# Mutating a minibinder against a mycobacterial TetR family regulator

The target is a TetR family transcriptional regulator from Mycobacterium.

Target sequence: MADLVAASGASIGSIYHHFGGKTELFLAMFEQMANAVDRRIEKTMREAGDGADPRRIFELHVRAYLAAMWENRRLARVLTSEDTPPGFEAARRGRMQAAFRHWMAVLELDRSVRGQLLRRVLVATIAESSLMVAECEDPDDVPAITDAAVEWIDRIIG

Starting binder, a 65-residue minibinder: MTREEKERLGREIMKAYEELDAEDTLRFLRSIDPDVLLRVLLEAIPDDYFREHPRFVELVVEAFA

Predicted structure:
């Protein structure tokens, strides 16, 4: 379910001794964003009810994540900015990719080199969609981007 | 924004935290353009201030939330 918070707290903290005091600020911002994502996923899954098939479960996680990125776009913009401490961007990206891979585990994608490529494509699609969503000025663009991302992910999975 | 303007705003932010309650400090932080606030936090507030004032960090995070 909401694994982003649990995964995020341990790994990012281990790099802090190299970044100085301002890293404390960015870690706290990341934890706030991770908590917001987890709360949005919980809300979305409650509203959808039980019994969704694997494709629907994954779709709901993607939709919830993009909704959280929009709702918390001020934090999202800071966390993805060029002003983050050295090494923070790579650590943040790694934690987000781990979360996306955890969500897609329900799909039981095959383990061949083809399936490995598919996972990378799905990760990239979610990540790029989230950056576009966080930068939206027109709130009507958010559902347009979200629906397109979900549609393309569905087609790519086949 | 000039270096002098950033330093003045940084002092105002720290003063707000030290003199106002949490609600008024948050209101002040939220009145600042987010890009400006981030720049001032990075460039005008000493690194040790963040370590010495964990409650300040919490309020800043809340201001961006």
């Amino acid at each position: 379910m909401a694994d982003l918070v649990a995964a995020s707290g341990a790994s990012i903290g281990s790099i802090y001794h190299h970044f100085g005091g301002k890293t404390e600020l960015f870690l706290a911002m990341f934890e706030q964003m991770a908590n917001a994502v987890d709360r949005r996923i919980e809300k979305t899954m409650r509203e959808a009810g039980d019994g969704a098939d694997p494709r629907r479960i994954f779709e709901l996680h993607v939709r919830a994540y993009l909704a959280a990125m929009w709702e918390n776009r001020r934090l999202a913009r800071v966390l993805t900015s060029e002003d983050t401490p050295p090494g923070f961007e790579a650590a943040r990206r790694g934690r987000m990719q781990a979360a996306f891979r955890h969500w897609m585990a329900v799909l039981e994608l095959d383990r061949s080199v083809r399936g490995q490529l598919l996972r990378r494509v799905l990760v990239a699609t979610i990540a790029e969609s989230s950056l576009m969503v966080a930068e939206c000025e027109d709130p009507d663009d958010v559902p347009a981007i979200t629906d397109a991302a979900v549609e393309w992910i569905d087609r790519i999975i086949g | 924004m000039t270096r002098e303007e950033k330093e003045r705003l940084g002092r105002e932010i720290m003063k707000a935290y030290e003199e106002l309650d949490a609600e008024d400090t948050l209101r002040f932080l939220r009145s600042i353009d987010p890009d400006v606030l981030l720049r001032v936090l990075l460039e005008a507030i000493p690194d040790d201030y963040f370590r010495e004032h964990p409650r300040f960090v919490e309020l800043v995070v809340e201001a961006f939330a």

Every structure and binding effect described here is a computational prediction, not a measurement.

## Helices 3 to 5 and the binder's C-terminus

The first variant combines D47M and F64L. In the starting design, our initial baseline, Asp47 of helix 4 lies against the target's Gly21 and forms a salt bridge with its Lys22. Phe64 of helix 5 rests on the target's Met29, Leu75 and Val78. Predicted binding by this variant trails that of the baseline by a wide margin. No reliable bound structure emerges. Losing a charge pair and shrinking a hydrophobic side chain could each be costly.

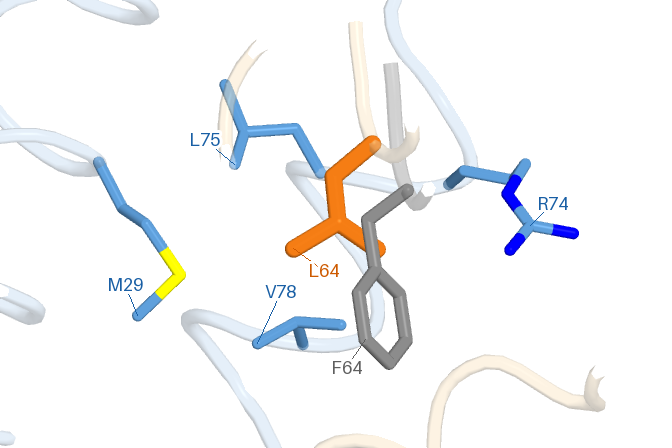
F64L beside the target's Met29, Arg74, Leu75 and Val78, with the old side chain gray, the new one orange and target residues blue. These views use one predicted model apiece and draw its polar contacts as dashes; the text follows the consensus of the predictions, so the two can differ.

Next come R39K and R51Q. Arg39, in helix 3, forms a salt bridge with the target's Asp83, while Arg51, in helix 4, only grazes the target's Gly20 and Gly21. With these mutations, the binder is predicted to hold the target less firmly. Lys39 keeps the salt bridge and Gln51 settles against Gly21, so the contacts do not explain the decline.

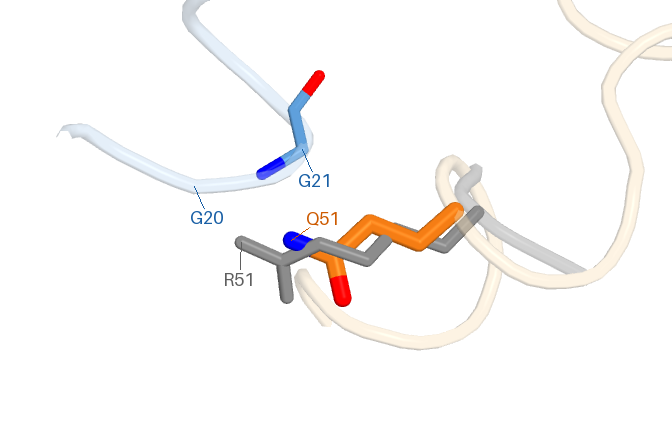
R51Q near the target's Gly20 and Gly21.

R51L is paired with A65Q, which replaces a C-terminal alanine in faint contact with the target's Gln32 and Leu75. This variant is predicted to gain affinity, and it becomes the baseline. Leu51 lies against the target's Gly21, while Gln65 meets Gln32 and hydrogen-bonds through its own backbone to Arg74. The binder's Asp47 also gains hydrogen bonds to the backbone of Gly21 and Lys22. Glycine leaves the main chain exposed, which may suit a leucine resting on it, though either mutation could be responsible.

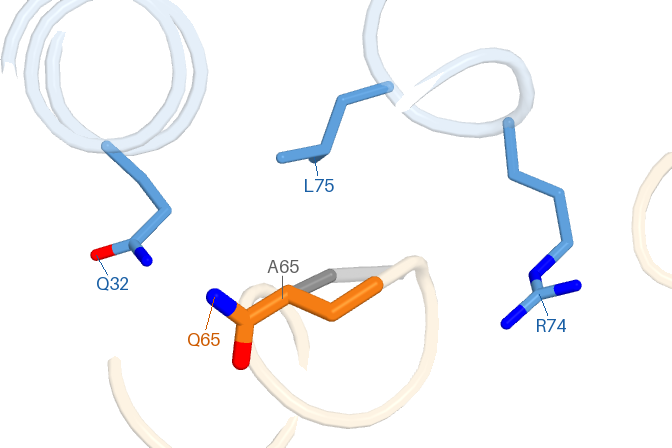
A65Q with the target's Gln32, Arg74 and Leu75.

L38Y and Q65K replace Leu38, a helix 3 residue touching the target's Val78, and the newly installed Gln65. Computed binding falls far behind that of the baseline, and the complex cannot be modelled with confidence. Tyrosine may be too bulky here, or Lys65 may be repelled by the target's Arg74.

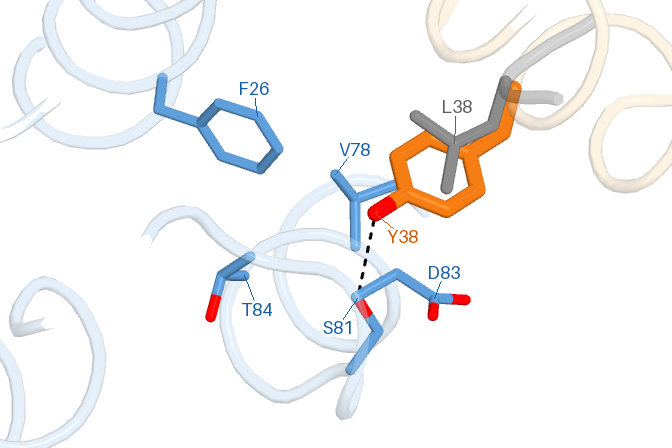
L38Y among the target's Phe26, Val78, Ser81, Asp83 and Thr84.

L42Q and F64Y add polar groups at two hydrophobic positions. Leu42, in helix 3, contacts the target's Phe26 and Asp83, and Phe64 covers Met29, Leu75 and Val78. With this pair, the modelled binder grips the target less firmly. Both new residues keep those neighbors, and Gln42 adds a hydrogen bond to the backbone of Asp83. Elsewhere, the binder's Leu51 reaches the target's Tyr16, and the backbone of its Ala63 bonds to Arg74. The cost of taking polar groups out of water may outweigh these additions.

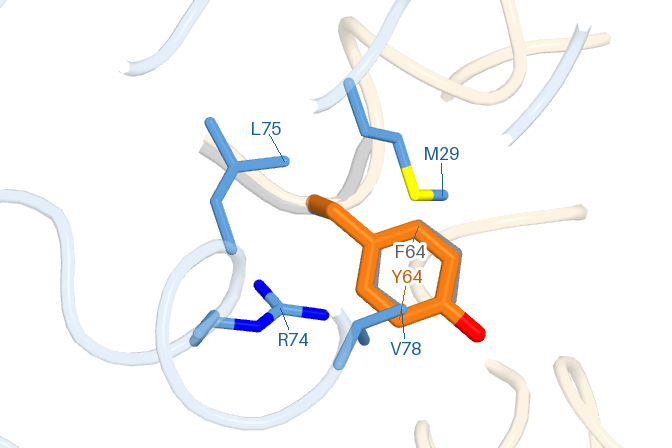
F64Y with the target's Met29, Arg74, Leu75 and Val78.

## Around the target's Gly21 and Val78

L41V shortens a helix 3 residue that just brushes the target's Lys22, and L51K replaces the leucine lying on Gly21. The variant is expected to lose much of its affinity. Val41 makes only glancing contact with the target's Lys22 and Leu25, and Lys51 lies across Gly20 and Gly21. The binder's Asp47, however, loses its contact with Gly21 and its hydrogen bonds to the target backbone. A nearby lysine might draw the aspartate away, although L41V may also contribute.

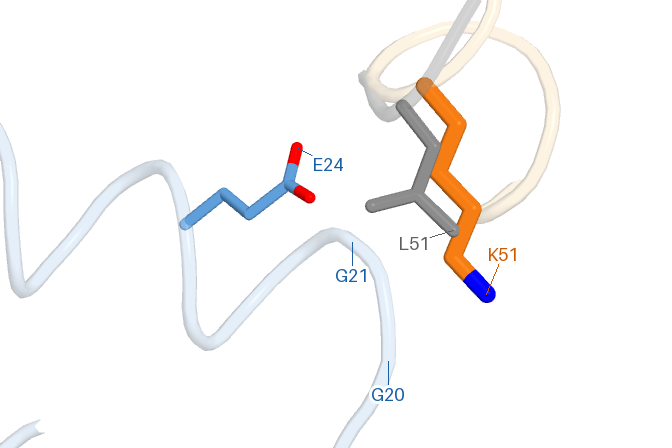
L51K near the target's Gly20, Gly21 and Glu24.

D47P changes the aspartate itself, which in the baseline touches the target's Gly20 and Gly21, hydrogen-bonds to the backbone of Gly21 and Lys22, and pairs with the charge of Lys22. Predicted binding drops far below the baseline's, with no dependable pose. Gly21 and Lys22 begin a target helix, where backbone NH groups are typically free to bond with a carboxylate. Proline cannot play that role and may also distort the binder's helix 4.

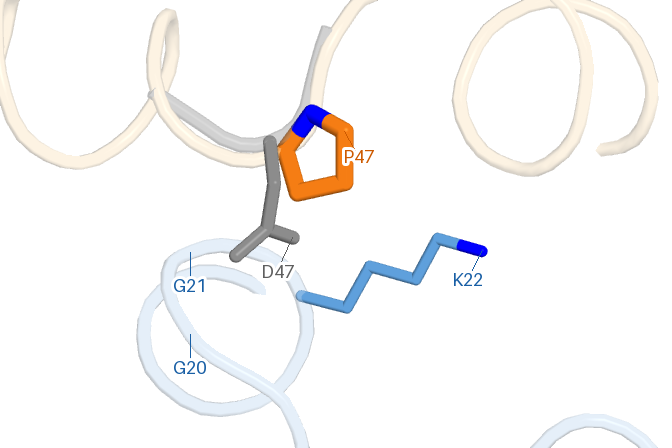
D47P beside the target's Gly20, Gly21 and Lys22.

L38K and V60I alter Leu38, which touches the target's Val78, and Val60 of helix 5, which touches its Leu25. With both, the binder is predicted to hold the target more firmly, and this variant is the new baseline. Lys38 runs along the target's Phe26 and Val78 and hydrogen-bonds to Ser81 and to the backbone of Val78 and Asp83. Ile60 stays on Leu25. The binder's Pro34, Leu42 and Phe50 pick up contacts with Arg74, Pro85 and Leu25, respectively, while Asp47 loses its salt bridge.

Lysine plausibly fits because its hydrocarbon stem covers nonpolar surface while its charged tip reaches the oxygens where a target helix ends. The larger Ile60 may help too.

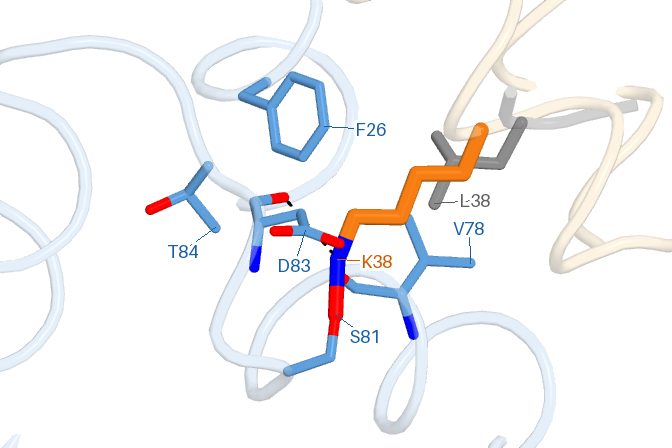
L38K among the target's Phe26, Val78, Ser81, Asp83 and Thr84.

L42T and L51Y follow. Leu42 now contacts the target's Phe26, Asp83 and Pro85 and bonds through its backbone to Lys22, while Leu51 still lies on Gly21. This variant is predicted to suffer a large loss of affinity, and its placement on the target is uncertain. Threonine is shorter than leucine and less suited to a helix, while tyrosine may crowd the surface around Gly21.

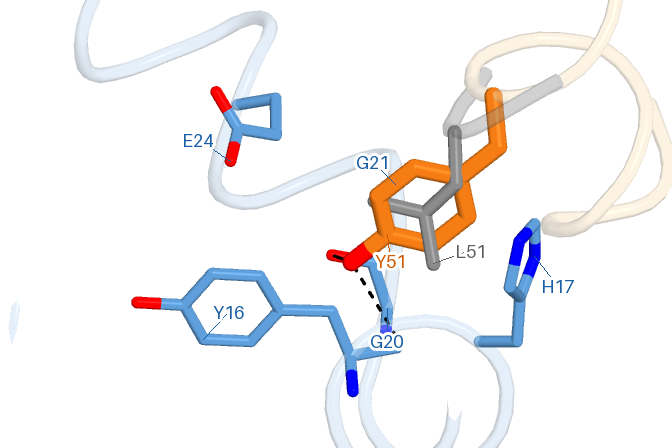
L51Y with the target's Tyr16, His17, Gly20, Gly21 and Glu24.

## Helix 2 and the helices facing the target

T25V changes a residue in the binder's helix 2 that has no consistent contact with the target. Predicted binding resembles that of the baseline, which stays in place. Val25 makes no steady contact either, as one might expect of a similarly sized replacement away from the interface. The contact between the binder's Pro34 and the target's Arg74 disappears without evident cost.

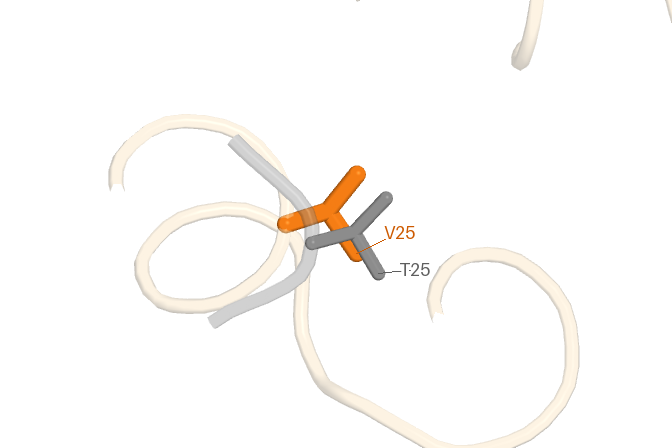
T25V, with no target residue near enough to be drawn.

L51R restores the original arginine in place of the leucine on the target's Gly21. With this mutation alone, the binder is expected to hold the target far less firmly. Arg51 merely skims Gly20, Gly21 and Glu24. The reversion isolates the value of Leu51 and suggests that it contributed to the earlier gain alongside A65Q. A compact nonpolar side chain seems to suit this spot better than a long, charged one.

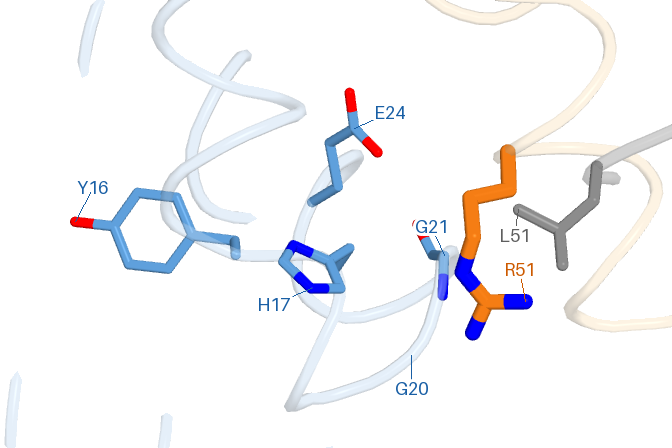
L51R with the target's Tyr16, His17, Gly20, Gly21 and Glu24.

V61F enlarges a helix 5 residue nestled against the target's Ala28, Met29 and Gln32. The variant shows a steep loss of computed affinity and yields no trustworthy complex. Valine already reaches the face of this target helix, so an aromatic ring probably has too little room.

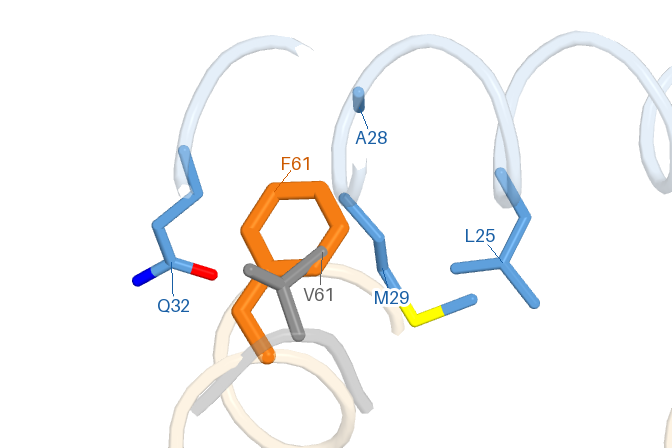
V61F against the target's Leu25, Ala28, Met29 and Gln32.

K38Q replaces the lysine that lies along the target's Phe26 and Val78 and hydrogen-bonds to Val78, Ser81 and Asp83. Predicted binding by the K38Q variant lags far behind the baseline's. Yet Gln38 keeps all those contacts and also leans on Asp83. The binder's Asp47 even regains its salt bridge, though Pro34 parts from the target's Arg74. The contacts alone do not account for so large a drop. The likely missing ingredient is positive charge, which would be welcome among backbone carbonyls and near the acidic Asp83.

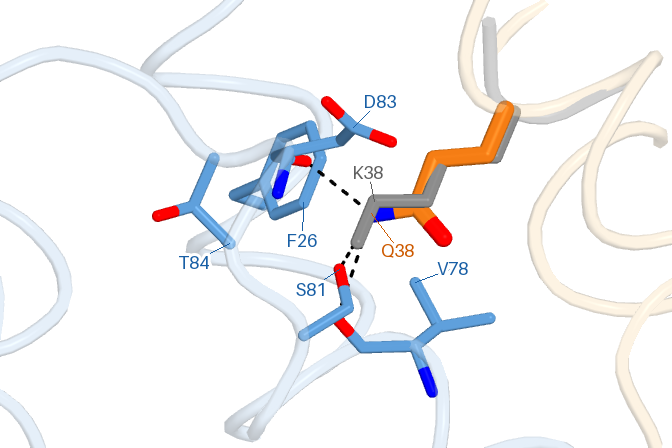
K38Q among the target's Phe26, Val78, Ser81, Asp83 and Thr84.

## Helix 3 and the loop that follows it

I45L and A63L change residues that bond to the target through their backbones: Ile45, in the loop after helix 3, to Lys22, and Ala63, in helix 5, to Arg74. With these mutations, the predicted hold on the target is much weaker, and no binding mode is well defined. Leucine has the same backbone groups, so a disturbance of the binder's own shape at either site is a possible cause.

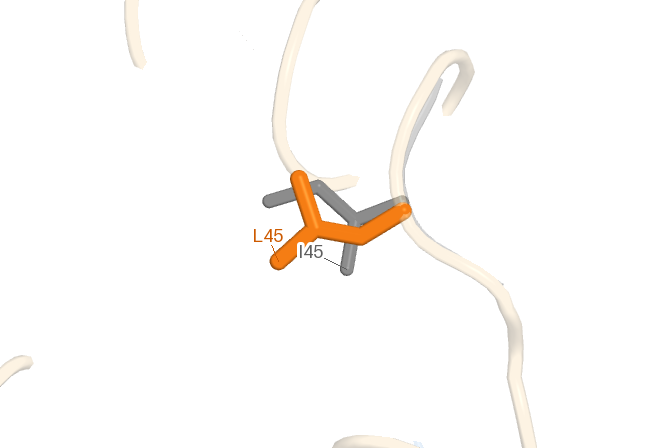
I45L, with no target residue close enough to appear.

L42N and D47T replace the leucine on the target's Phe26, Asp83 and Pro85 and the aspartate bonded to the backbone of Gly21 and Lys22. The variant is computed to lose affinity heavily, and its bound structure is unresolved. Asparagine offers less nonpolar surface than leucine, and threonine lacks aspartate's charge. Either could undermine the interface.

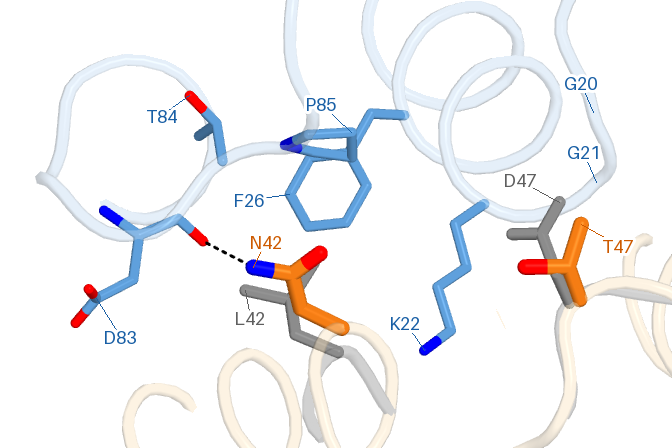
L42N and D47T with the target's Gly20, Gly21, Lys22, Phe26, Asp83, Thr84 and Pro85.

K38R and I45H alter the lysine bonded to the target's Val78, Ser81 and Asp83 and the isoleucine whose backbone meets Lys22. Modelled binding falls well short of the baseline's, without a convincing pose. Arginine keeps the charge, but its broad, flat tip may not fit where lysine's does. Histidine could equally unsettle the loop, so arginine is not ruled out on its own.

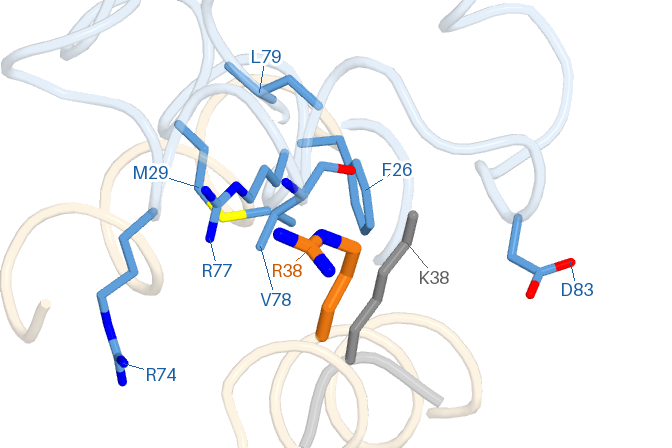
K38R, laid onto the baseline's pose, with the target's Phe26, Met29, Arg74, Arg77, Val78, Leu79 and Asp83.

I45A trims the same loop residue, whose only clear link to the target is its backbone hydrogen bond to Lys22. With I45A, the binder is predicted to hold on far more weakly, and no reliable arrangement of the two proteins is found. Because alanine could make the same bond, the isoleucine side chain probably works inside the binder, bracing the loop between helices 3 and 4.

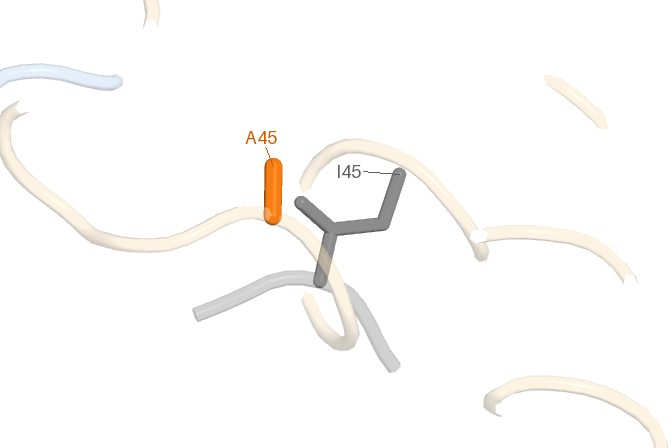
I45A, with no target residue within drawing range.

P34D replaces a proline in helix 3 that touches the target's Arg74. This variant is predicted to gain affinity and takes over as the baseline. Asp34 forms a salt bridge with Arg74, turning a simple contact into a charge pair, which is the likely source of the gain. Aspartate is also generally comfortable near the start of a helix.

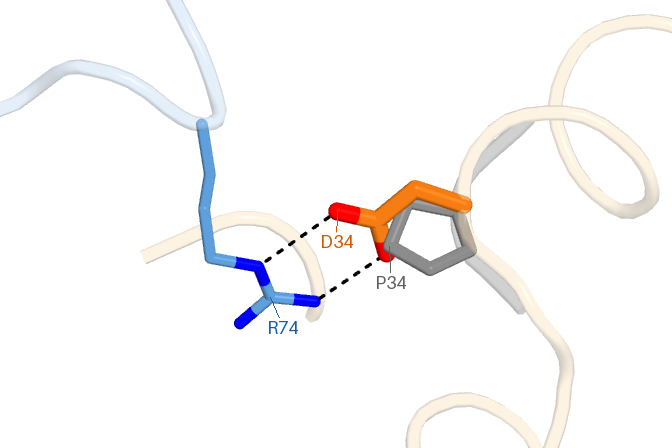
P34D beside the target's Arg74.

K38N is combined with F50M. Lys38 contacts the target's Phe26, Val78, Ser81 and Asp83, and Phe50, in helix 4, rests against Gly21, Lys22 and Leu25. Predicted binding is far weaker than the baseline's, so neither mutation is kept. Met50 retains the phenylalanine's neighbors, but Asn38 keeps only a hydrogen bond to the backbone of Asp83. A short, neutral residue at 38 is the likelier culprit, though losing the ring at 50 may add to the damage.

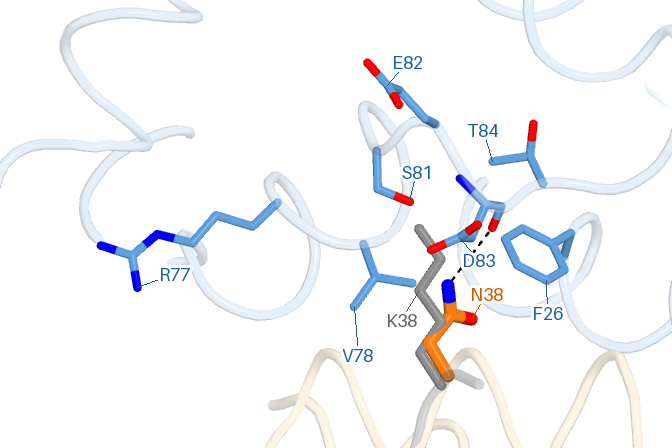
K38N with the target's Phe26, Arg77, Val78, Ser81, Glu82, Asp83 and Thr84.

## The whole interface

The best design carries P34D, L38K, R51L, V60I and A65Q. It is predicted to bind far better than the starting design, with a confidently modelled interface.

Its sequence: MTREEKERLGREIMKAYEELDAEDTLRFLRSIDDDVLKRVLLEAIPDDYFLEHPRFVELIVEAFQ

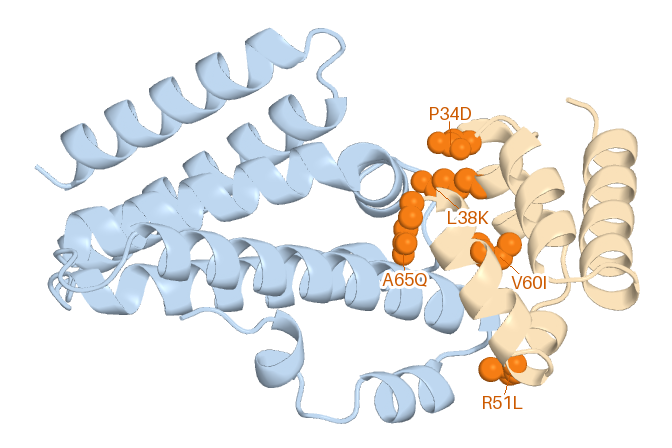
The final complex, with the target pale blue, the binder pale orange and the side chains that differ from the start as orange spheres.

The predictions favor a hydrophobic center bordered by well-placed charges. The binder's Leu41, Phe50, Val57 and Ile60 gather around the target's Leu25. Val61 fits against Ala28, Met29 and Gln32, Phe64 covers Met29, Leu75 and Val78, and Leu42 lies on Phe26, Asp83 and Pro85. Aromatic bulk at 61 is disfavored. Polar replacements at 42 and changes at 64 also fare poorly, although they appear only in paired mutations.

At the border, the models favor lysine at 38, long enough to reach the target's Val78, Ser81 and Asp83 and positively charged, since a neutral mimic does much worse. They favor aspartate at 47 against the backbone of Gly21 and Lys22, and leucine rather than arginine at 51. The target's Arg74 is best met with an acidic residue at 34, alongside backbone hydrogen bonds from the binder's Ala63 and Gln65. The binder's Arg30 remains close to Arg74, a like-charge pairing that no variant addresses.

Finally, the predictions favor keeping isoleucine at 45, apparently to support the loop. They argue against shrinking that side chain, placing proline at 47, or giving up the charge at 38, even when the hydrogen bonds there appear to survive.